Target: chromosome partition protein Smc, from Mycobacteriaceae: MSLKQLDSQIEDLRAQAASLHKRGARTRDSLAKDSTLSDIGKRQKLDSERAQMKDKLSTLRAQEKELIDAKRQSIERRLFGLPSTSSSDPNQLIAYRDAQDRASKVTESAAAQELFASAMQSGDRTLAAAVVARALALVSSSALPVGSGWARIVNEYAEQYPSAGEDLADLIGLQKLQRRRSVAAALAYHPN

Starting minibinder: SNLSLSEKHKILIKKFDAFEAKYPGVEEYSEEGKKIQKELDEEYAKLMKEVEEEEAEEEEEEES

Backbone model:
């Protein structure tokens, strides 16, 4: 599934929210004009309509969050997870855990580049992916600048493995989406 | 003149788009890219607080 498909799904949810807002506005206007209802009756029906609207919009907001979280987890699993065919092999599980541990201990970009280069040369994709995961986390998570050596690791991995490169581009794009998400979702799903 | 929260959000999205055009892909994580990203993230967080404050005010009005 591409980010284009995810964007289409989010647009559909937000269109449903917009339709709910329009219908709610029509219902509130109709109630205001209904001469068969007392002031108390109008208030009670308006309160019921607002409660229903909040519930429906909250459900749509939760669905958007779930779509985004599920997509991110799927991409991360493909890039950095242990495949199901490998997870049943104790030796591959040990190698995976060892790679994660080795990558987590690297603090300098020069040492990370050396470890990455060694992994790539030996065809140790499990270790290479672990170093890439750390490099991406460092370049994307801190307000402080990190050296260009970490970004180079991500680029080199993407060039060597085009399918991983597509997934990395999607993961970076999803991080951008998440940075803009909270305000956009609040505005789209806010009950009237 | 006060802009609506939706208008403020659109302006901020345009700033994000301009930044991404100038620093594509992992270049956004360069030294200069990280500085600009921090400034944009701070603006975004301020806007989110304004949205939260407006939501809280609307909820109080509904209860009265």
């Amino acid at each position: 599934m591409s980010l284009k498909q995810l964007d289409s799904q989010i647009e559909d949810l937000r269109a449903q929210a917009a339709s709910l807002h329009k219908r709610g506005a029509r219902t509130r206007d109709s109630l205001a004009k209904d001469s068969t209802l007392s002031d108390i009756g109008k208030r009670q029906k308006l309160d019921s309509e607002r409660a229903q609207m909040k519930d429906k919009l909250s459900t749509l907001r939760a669905q958007e969050k779930e779509l985004i979280d599920a997509k991110r987890q799927s991409i991360e699993r493909r890039l950095f997870g242990l495949p199901s065919t490998s997870s049943s092999d104790p030796n591959q599980l040990i190698a995976y855990r060892d790679a994660q541990d080795r990558a987590s201990k690297v603090t300098e970009s020069a040492a990370a580049q050396e470890l990455f280069a060694s992994a790539m040369q030996s065809g140790d994709r499990t270790l290479a992916a672990a170093v890439v995961a750390r490099a991406l986390a460092l370049v994307s998570s801190s307000a402080l600048p990190v050296g260009s050596g970490w970004a180079r690791i991500v680029n080199e991995y993407a060039e060597q493995y085009p399918s991983a490169g597509e997934d990395l581009a999607d993961l970076i794009g999803l991080q951008k989406l998440q940075r803009r998400r909270s305000v956009a979702a609040a505005l789209a799903y806010h009950p009237n | 003149s006060n802009l609506s929260l939706s208008e403020k959000h659109k302006i901020l999205i345009k700033k994000f788009d301009a930044f991404e055009a100038k620093y594509p892909g992992v270049e956004e994580y360069s030294e200069e890219g990280k500085k600009i990203q921090k400034e944009l993230d701070e603006e975004y967080a301020k806007l989110m607080k304004e949205v939260e404050e407006e939501e809280a005010e609307e909820e109080e009005e509904e209860e009265s």

Whether each change strengthened, weakened or preserved binding was judged by computation, and the structures are models too; nothing here was measured.

### L47E

The first candidate replaced Leu47, in the binder's helix 2, with glutamate. It was a much poorer predicted binder than the starting design, which stayed the running best.

In the starting design, Leu47 packed against the target's Val183. With glutamate there, the model no longer settled on a reliable arrangement, so there are no new contacts to read. A likely reason is that a charged side chain had taken the place of a greasy one beside a nonpolar valine.

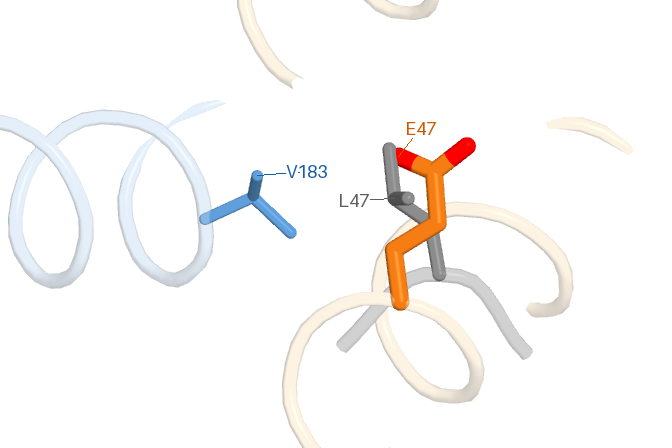
L47E, modelled on the earlier design's pose: old side chain in gray, new one in orange, the target's Val183 in blue. Only one of the repeated predictions is pictured each time, with dashes for its possible hydrogen bonds; a bond that most other predictions lack is treated as absent in the text.

### D17Q

Next, Asp17 on the binder's helix 1 became glutamine. The modelled interaction got weaker, and the starting design remained the running best.

Asp17 had formed a salt bridge with the target's Arg180. Glutamine is polar but uncharged, so it cannot make that pairing, which probably accounts for at least part of the loss. The predicted pose was again too uncertain to show what glutamine did instead.

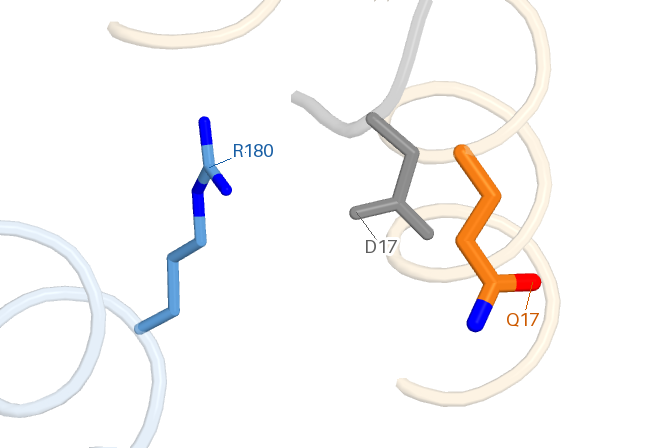
D17Q, with the target's Arg180.

### S6P and V26P

This candidate carried two changes to proline: S6P, in helix 1, and V26P, in the loop between the helices. Together they made a better predicted binder, and both were carried forward in the new running best.

Neither position had much contact with the target before or after. Residue 6 stayed at the edge of Leu187, while residue 26 kept only light contact with Ala151 and Ile172. Elsewhere, the backbone of the binder's Pro24 gained a hydrogen bond to Lys176, and Asp41 gained a salt bridge with Arg179. Against that, Glu28 lost its salt bridges with Lys176 and Arg179, and Tyr29 its packing on Ser140. Proline stiffens a backbone, which may have helped, but the contacts don't settle it, and the two changes were not tested apart.

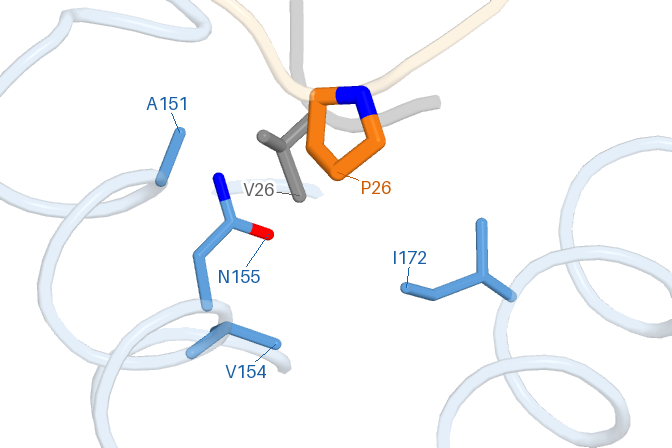
V26P, with the target's Ala151, Val154, Asn155 and Ile172.

### E58A

Here Glu58, near the end of helix 2, was cut back to alanine. Predicted binding was about the same, so the running best did not change.

Glu58 had made a hydrogen bond to the target's His190, and Ala58 made no lasting contact at all. Losing a polar contact at no visible cost suggests that this one contributed little to the modelled binding.

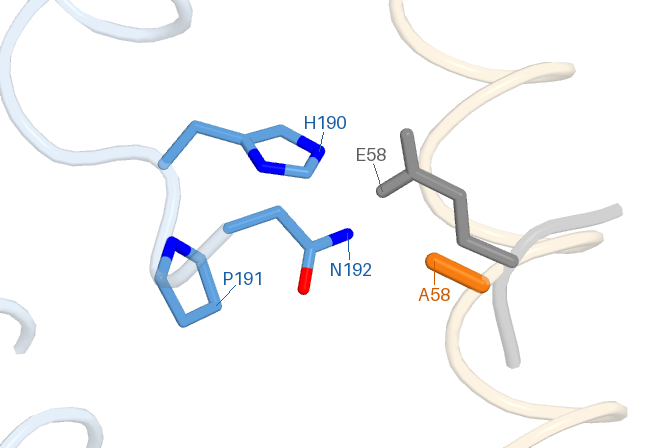
E58A, with the target's His190, Pro191 and Asn192.

### H9M

In this candidate, His9 on helix 1 became methionine. It was a far better predicted binder, and it became the running best.

His9 had packed on the target's Val183, Ala184 and Leu187; Met9 packed on Val183, Ala186 and Leu187. The binder also shifted in its pose. Pro6 now packed on His190, Lys10 on Leu187 and Ile13 on Val183. In exchange, Ile13 left Arg180, Glu20 lost its salt bridge with Arg180, and Tyr44 lost a hydrogen bond to that residue's backbone. Methionine is more hydrophobic than histidine, so it probably suits this nonpolar patch better, though the shift means that its own contacts may be only part of the gain.

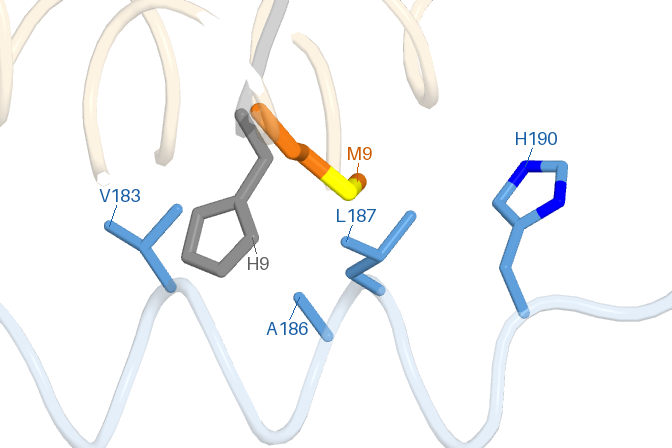
H9M, with the old binder laid onto the new pose and the target's Val183, Ala186, Leu187 and His190.

### Y44F and E58R

Two helix 2 changes came together: Y44F and E58R. The pair left predicted binding about where it was, and the running best stood.

Phe44 kept all of Tyr44's packing, on the target's Arg179, Ser182 and Val183. At position 58, the glutamate of the running best had paired with Lys54, whereas Arg58 packed on Pro191. The likeliest reading is that the aromatic ring does most of the work at position 44 and the hydroxyl little, but with two changes at once, a small gain and a small loss could have cancelled.

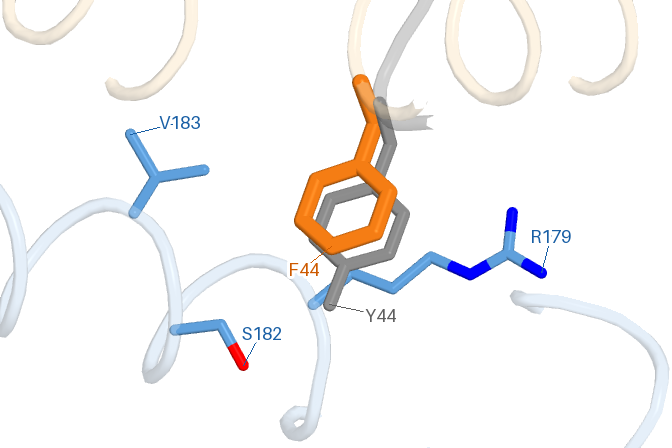
Y44F, with the target's Arg179, Ser182 and Val183.

### E20L and Q37N

This candidate combined E20L, on helix 1, with Q37N, on helix 2. The modelled interaction got stronger, and both changes entered the running best.

Glu20 had formed a salt bridge with the target's Lys176; Leu20 packed against that same lysine instead. Gln37 had only grazed Leu144, while Asn37 made hydrogen bonds to Arg179 through both its backbone and its side chain. Leu47 also packed on Val183 in the new model. The added bonds to Arg179 may explain the gain, but nothing here separates the asparagine's share from the leucine's.

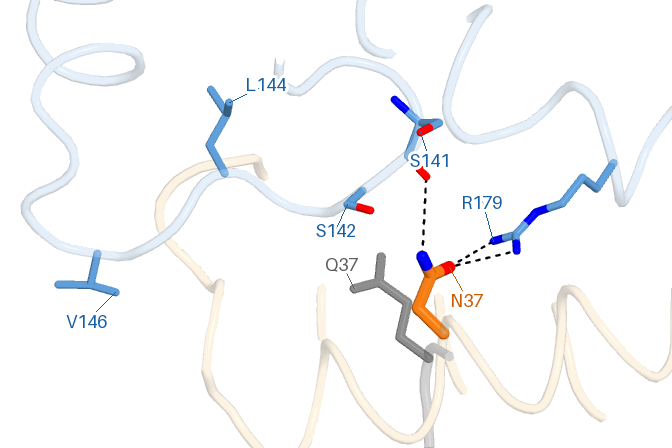
Q37N, with the target's Ser141, Ser142, Leu144, Val146 and Arg179.

### M9L and E27L

M9L, on helix 1, was tried alongside E27L, in the loop. Predicted binding held level, so neither change was kept.

Leu9 packed on the same three target residues as Met9: Val183, Ala186 and Leu187. Leu27 was far busier than Glu27, which had only brushed Val146; it packed on Val139, Ala151, Val154 and Ile172. Leu12 and Leu20 gained packing on Val183 and Arg180, and the backbone of Gly25 a hydrogen bond to Lys176, while Leu47 lost its contact with Val183. Why so much new contact brought no predicted gain is not clear from the model.

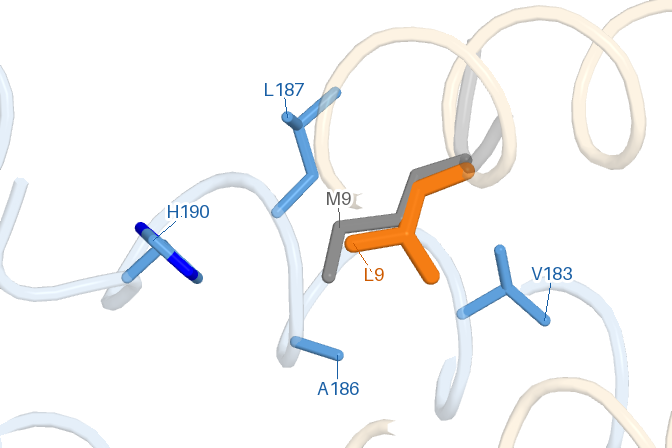
M9L, with the target's Val183, Ala186, Leu187 and His190.

### Y44Q and E54D

Two more helix 2 changes were paired, Y44Q and E54D. The result was a poorer predicted binder, and the running best was unchanged.

Tyr44 had packed on the target's Arg179, Ser182 and Val183 and hydrogen-bonded to Ser182. Gln44 still packed on Arg179 and Val183, and its side chain bonded to the backbone of Arg179, but the contact with Ser182 was gone. Glu54 had a hydrogen bond to His190 that the shorter Asp54 lost. Losing the aromatic ring is a plausible cause, since phenylalanine had been tolerated at 44, but E54D may share the blame.

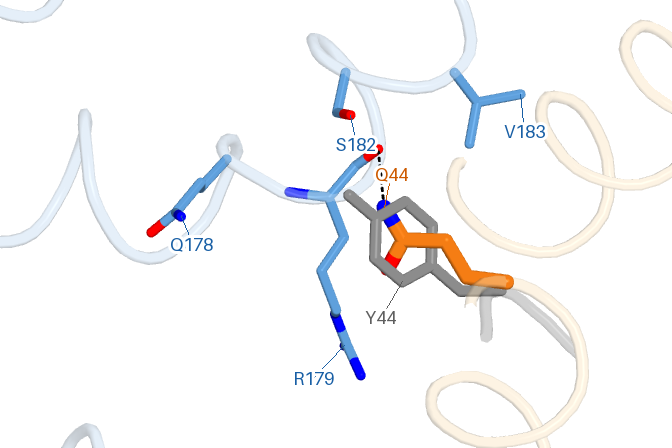
Y44Q, with the target's Gln178, Arg179, Ser182 and Val183.

### P26W and K34F

Two large aromatic residues came in together: P26W in the loop and K34F on helix 2. The candidate was predicted to bind about as well as the running best, which stayed in place.

Pro26 had only skimmed Ile172 and Lys176. Trp26 packed on Leu136, Val139, Ala151, Val154 and Ile172. Lys34 had packed on Pro145, and Phe34 moved to Ala143. As with E27L, a wide new hydrophobic contact in the loop came without a predicted gain, though K34F may have masked one.

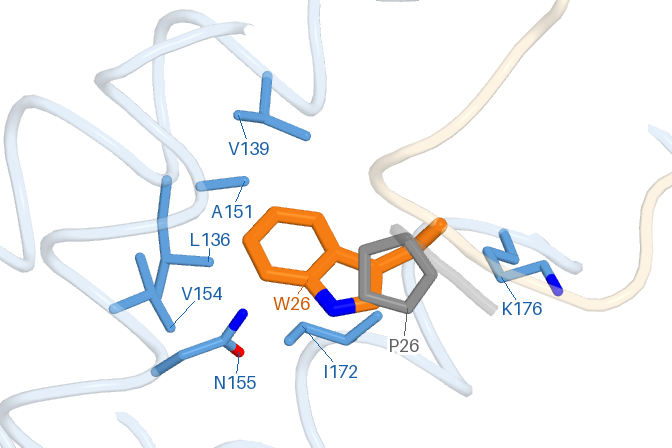
P26W, with the target's Leu136, Val139, Ala151, Val154, Ile172 and Lys176.

### Y29H

Tyr29, in the loop, became histidine. Predicted binding was essentially unchanged, and so was the running best.

Both side chains sat at the margin, just reaching the target's Val146. Gly25's backbone gained a hydrogen bond to Lys176, and Lys34 lost its packing on Pro145. With so little contact at position 29, a neutral result is unsurprising.

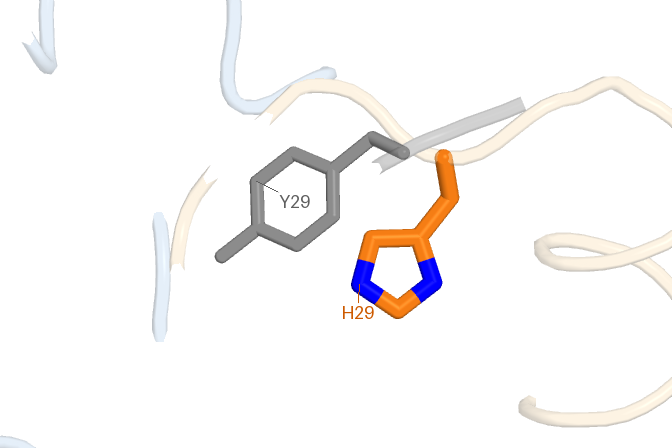
Y29H, with the old binder laid onto the new pose; no target residue is close enough to be drawn.

### G25A

Another loop change turned Gly25 into alanine. It neither strengthened nor weakened the modelled interaction noticeably, and the running best carried on.

Gly25 had been only lightly in touch with the target's Lys176, and Ala25 had no lasting contact. Lys34 also lost its packing on Pro145. Neither loss seems to have mattered much to the prediction.

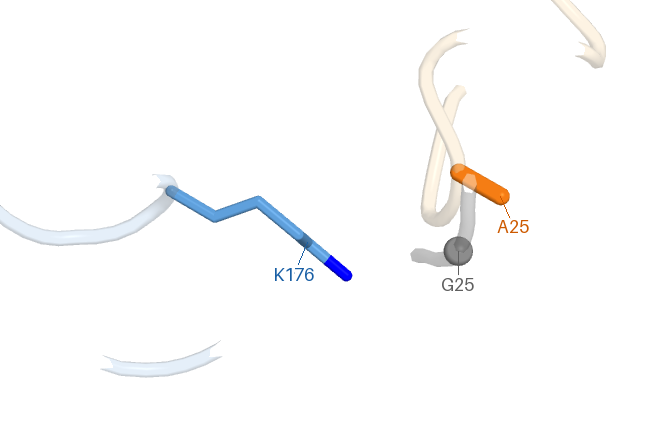
G25A, with the target's Lys176.

### E62D

Close to the end of helix 2, Glu62 was shortened to aspartate. The candidate came out level with the running best, which was kept.

Glu62 had a salt bridge with the target's Lys54, and Asp62 kept it. The charge is the same and only the length differs, which fits the flat result.

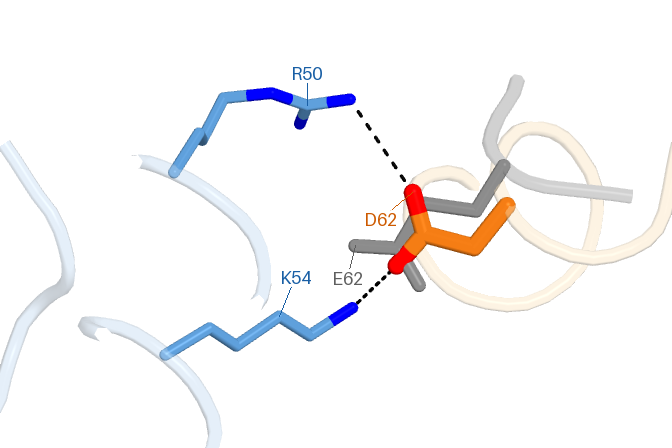
E62D, with the target's Arg50 and Lys54.

### F19Y

On helix 1, Phe19 became tyrosine. Predicted binding stayed about the same, and the running best was not replaced.

Both residues only skirted the target's Arg179. Around them, Glu31 gained packing on Val146, while Pro24 lost its backbone hydrogen bond to Lys176 and Lys34 its packing on Pro145. The added hydroxyl found no partner on the target, so it had little to offer there.

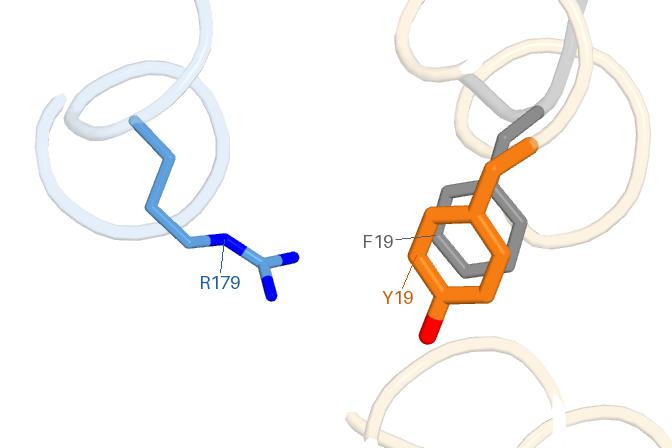
F19Y, with the target's Arg179.

### E55D

Glu55, on helix 2, was also shortened to aspartate. There was no clear change in predicted binding, and the running best held.

Glu55 had formed a salt bridge with the target's Arg61, which the shorter Asp55 scarcely reached. Leu20 lost its packing on Lys176 as well. The Arg61 pairing therefore looks like a minor contributor in the model.

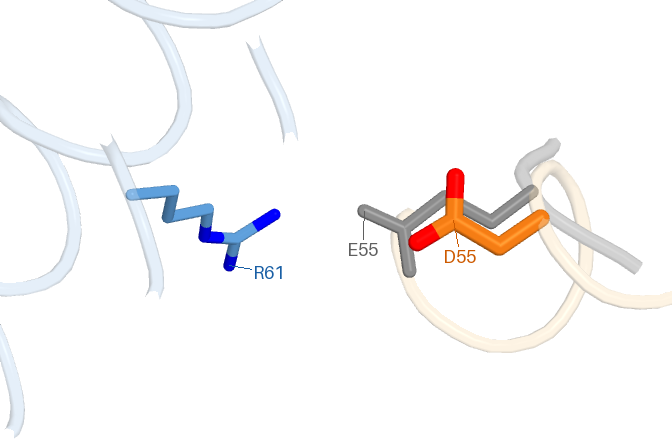
E55D, with the target's Arg61.

### M9L and N37L

M9L returned, this time with N37L on helix 2. The pair made a poorer predicted binder, and the running best kept both Met9 and Asn37.

Leu9 again matched Met9's contacts with Val183, Ala186 and Leu187. At position 37, both hydrogen bonds to Arg179 disappeared, and Leu37 packed on Ser142. New packing by Leu12, Ile13 and Met48 did not make up the difference, and Leu47 lost Val183. Since M9L had been neutral beside E27L, suspicion falls on N37L, which swapped a polar side chain for one that cannot hydrogen-bond, but neither change was tested alone.

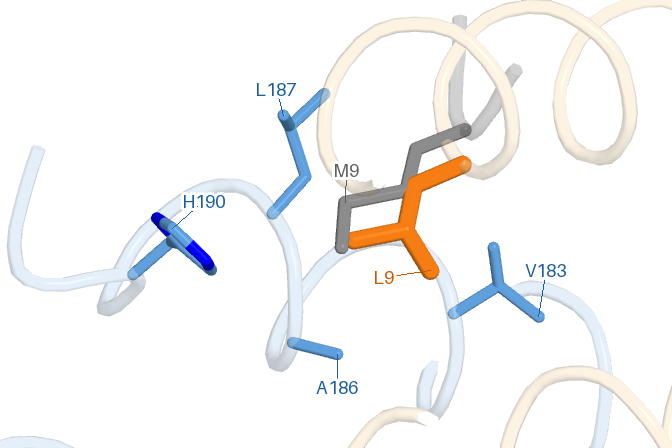
M9L, with the target's Val183, Ala186, Leu187 and His190.

### I13D and V51L

This candidate joined I13D, on helix 1, to V51L, on helix 2. The modelled interaction became far weaker, and the running best was retained.

Ile13 had packed on the target's Val183 and Ala184. Asp13 gave that up for a salt bridge with Arg180. Residue 51 stayed peripheral, with leucine lightly touching Ala186 and His190 as well as Arg61. Met9 also lost its packing on Val183. The probable culprit is the charge placed in a hydrophobic contact, which the new salt bridge did not offset, though V51L was not ruled out.

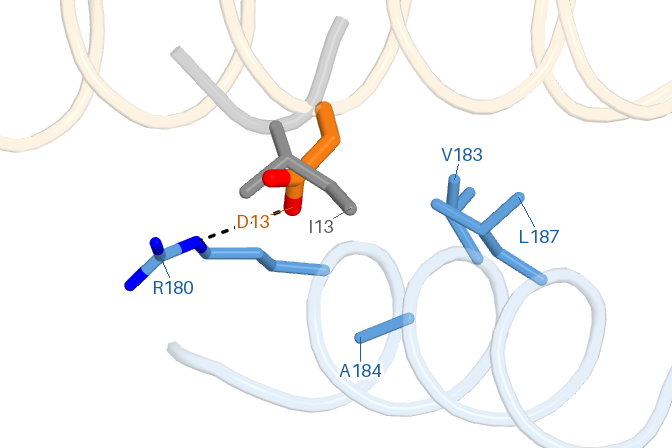
I13D, with the target's Arg180, Val183, Ala184 and Leu187.

### The final design

The overall best carries S6P, V26P, H9M, E20L and Q37N, and is a far better predicted binder than the start.

Final design: SNLSLPEKMKILIKKFDAFLAKYPGPEEYSEEGKKINKELDEEYAKLMKEVEEEEAEEEEEEES

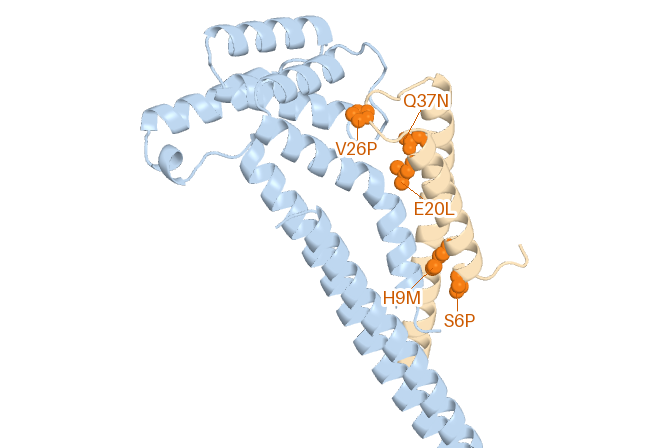
The whole final complex, with the target in pale blue, the binder in pale orange and the side chains that differ from the start as orange spheres.

### What this target wants from a binder

The predictions favor a hydrophobic core against the target's Val183, Ala184, Ala186 and Leu187. Binder positions 9, 13 and 47 supply it, with methionine, isoleucine and leucine. Leucine may serve at 9 too, though it was only tried in pairs. Acidic residues look costly here: L47E was severe alone, and I13D was in an equally poor pair.

Around that core, the target is basic. Asp17 facing Arg180 is worth keeping, since even uncharged glutamine did worse. At position 44, an aromatic side chain appears best, with or without the hydroxyl. Asparagine at 37, bonded to Arg179, and leucine at 20, against Lys176, arrived together in a better design, so their separate worth is unknown; leucine at 37 appeared only in a poorer pair.

The far end of helix 2 is more forgiving. Changes at 55, 58 and 62 left the prediction about level, even where a polar contact was lost. The loop's prolines came with a gain, but larger hydrophobic residues at 26 and 27 added contacts without improving the prediction. The predictions thus favor protecting the core and its close polar partners over simply adding contact at the edges.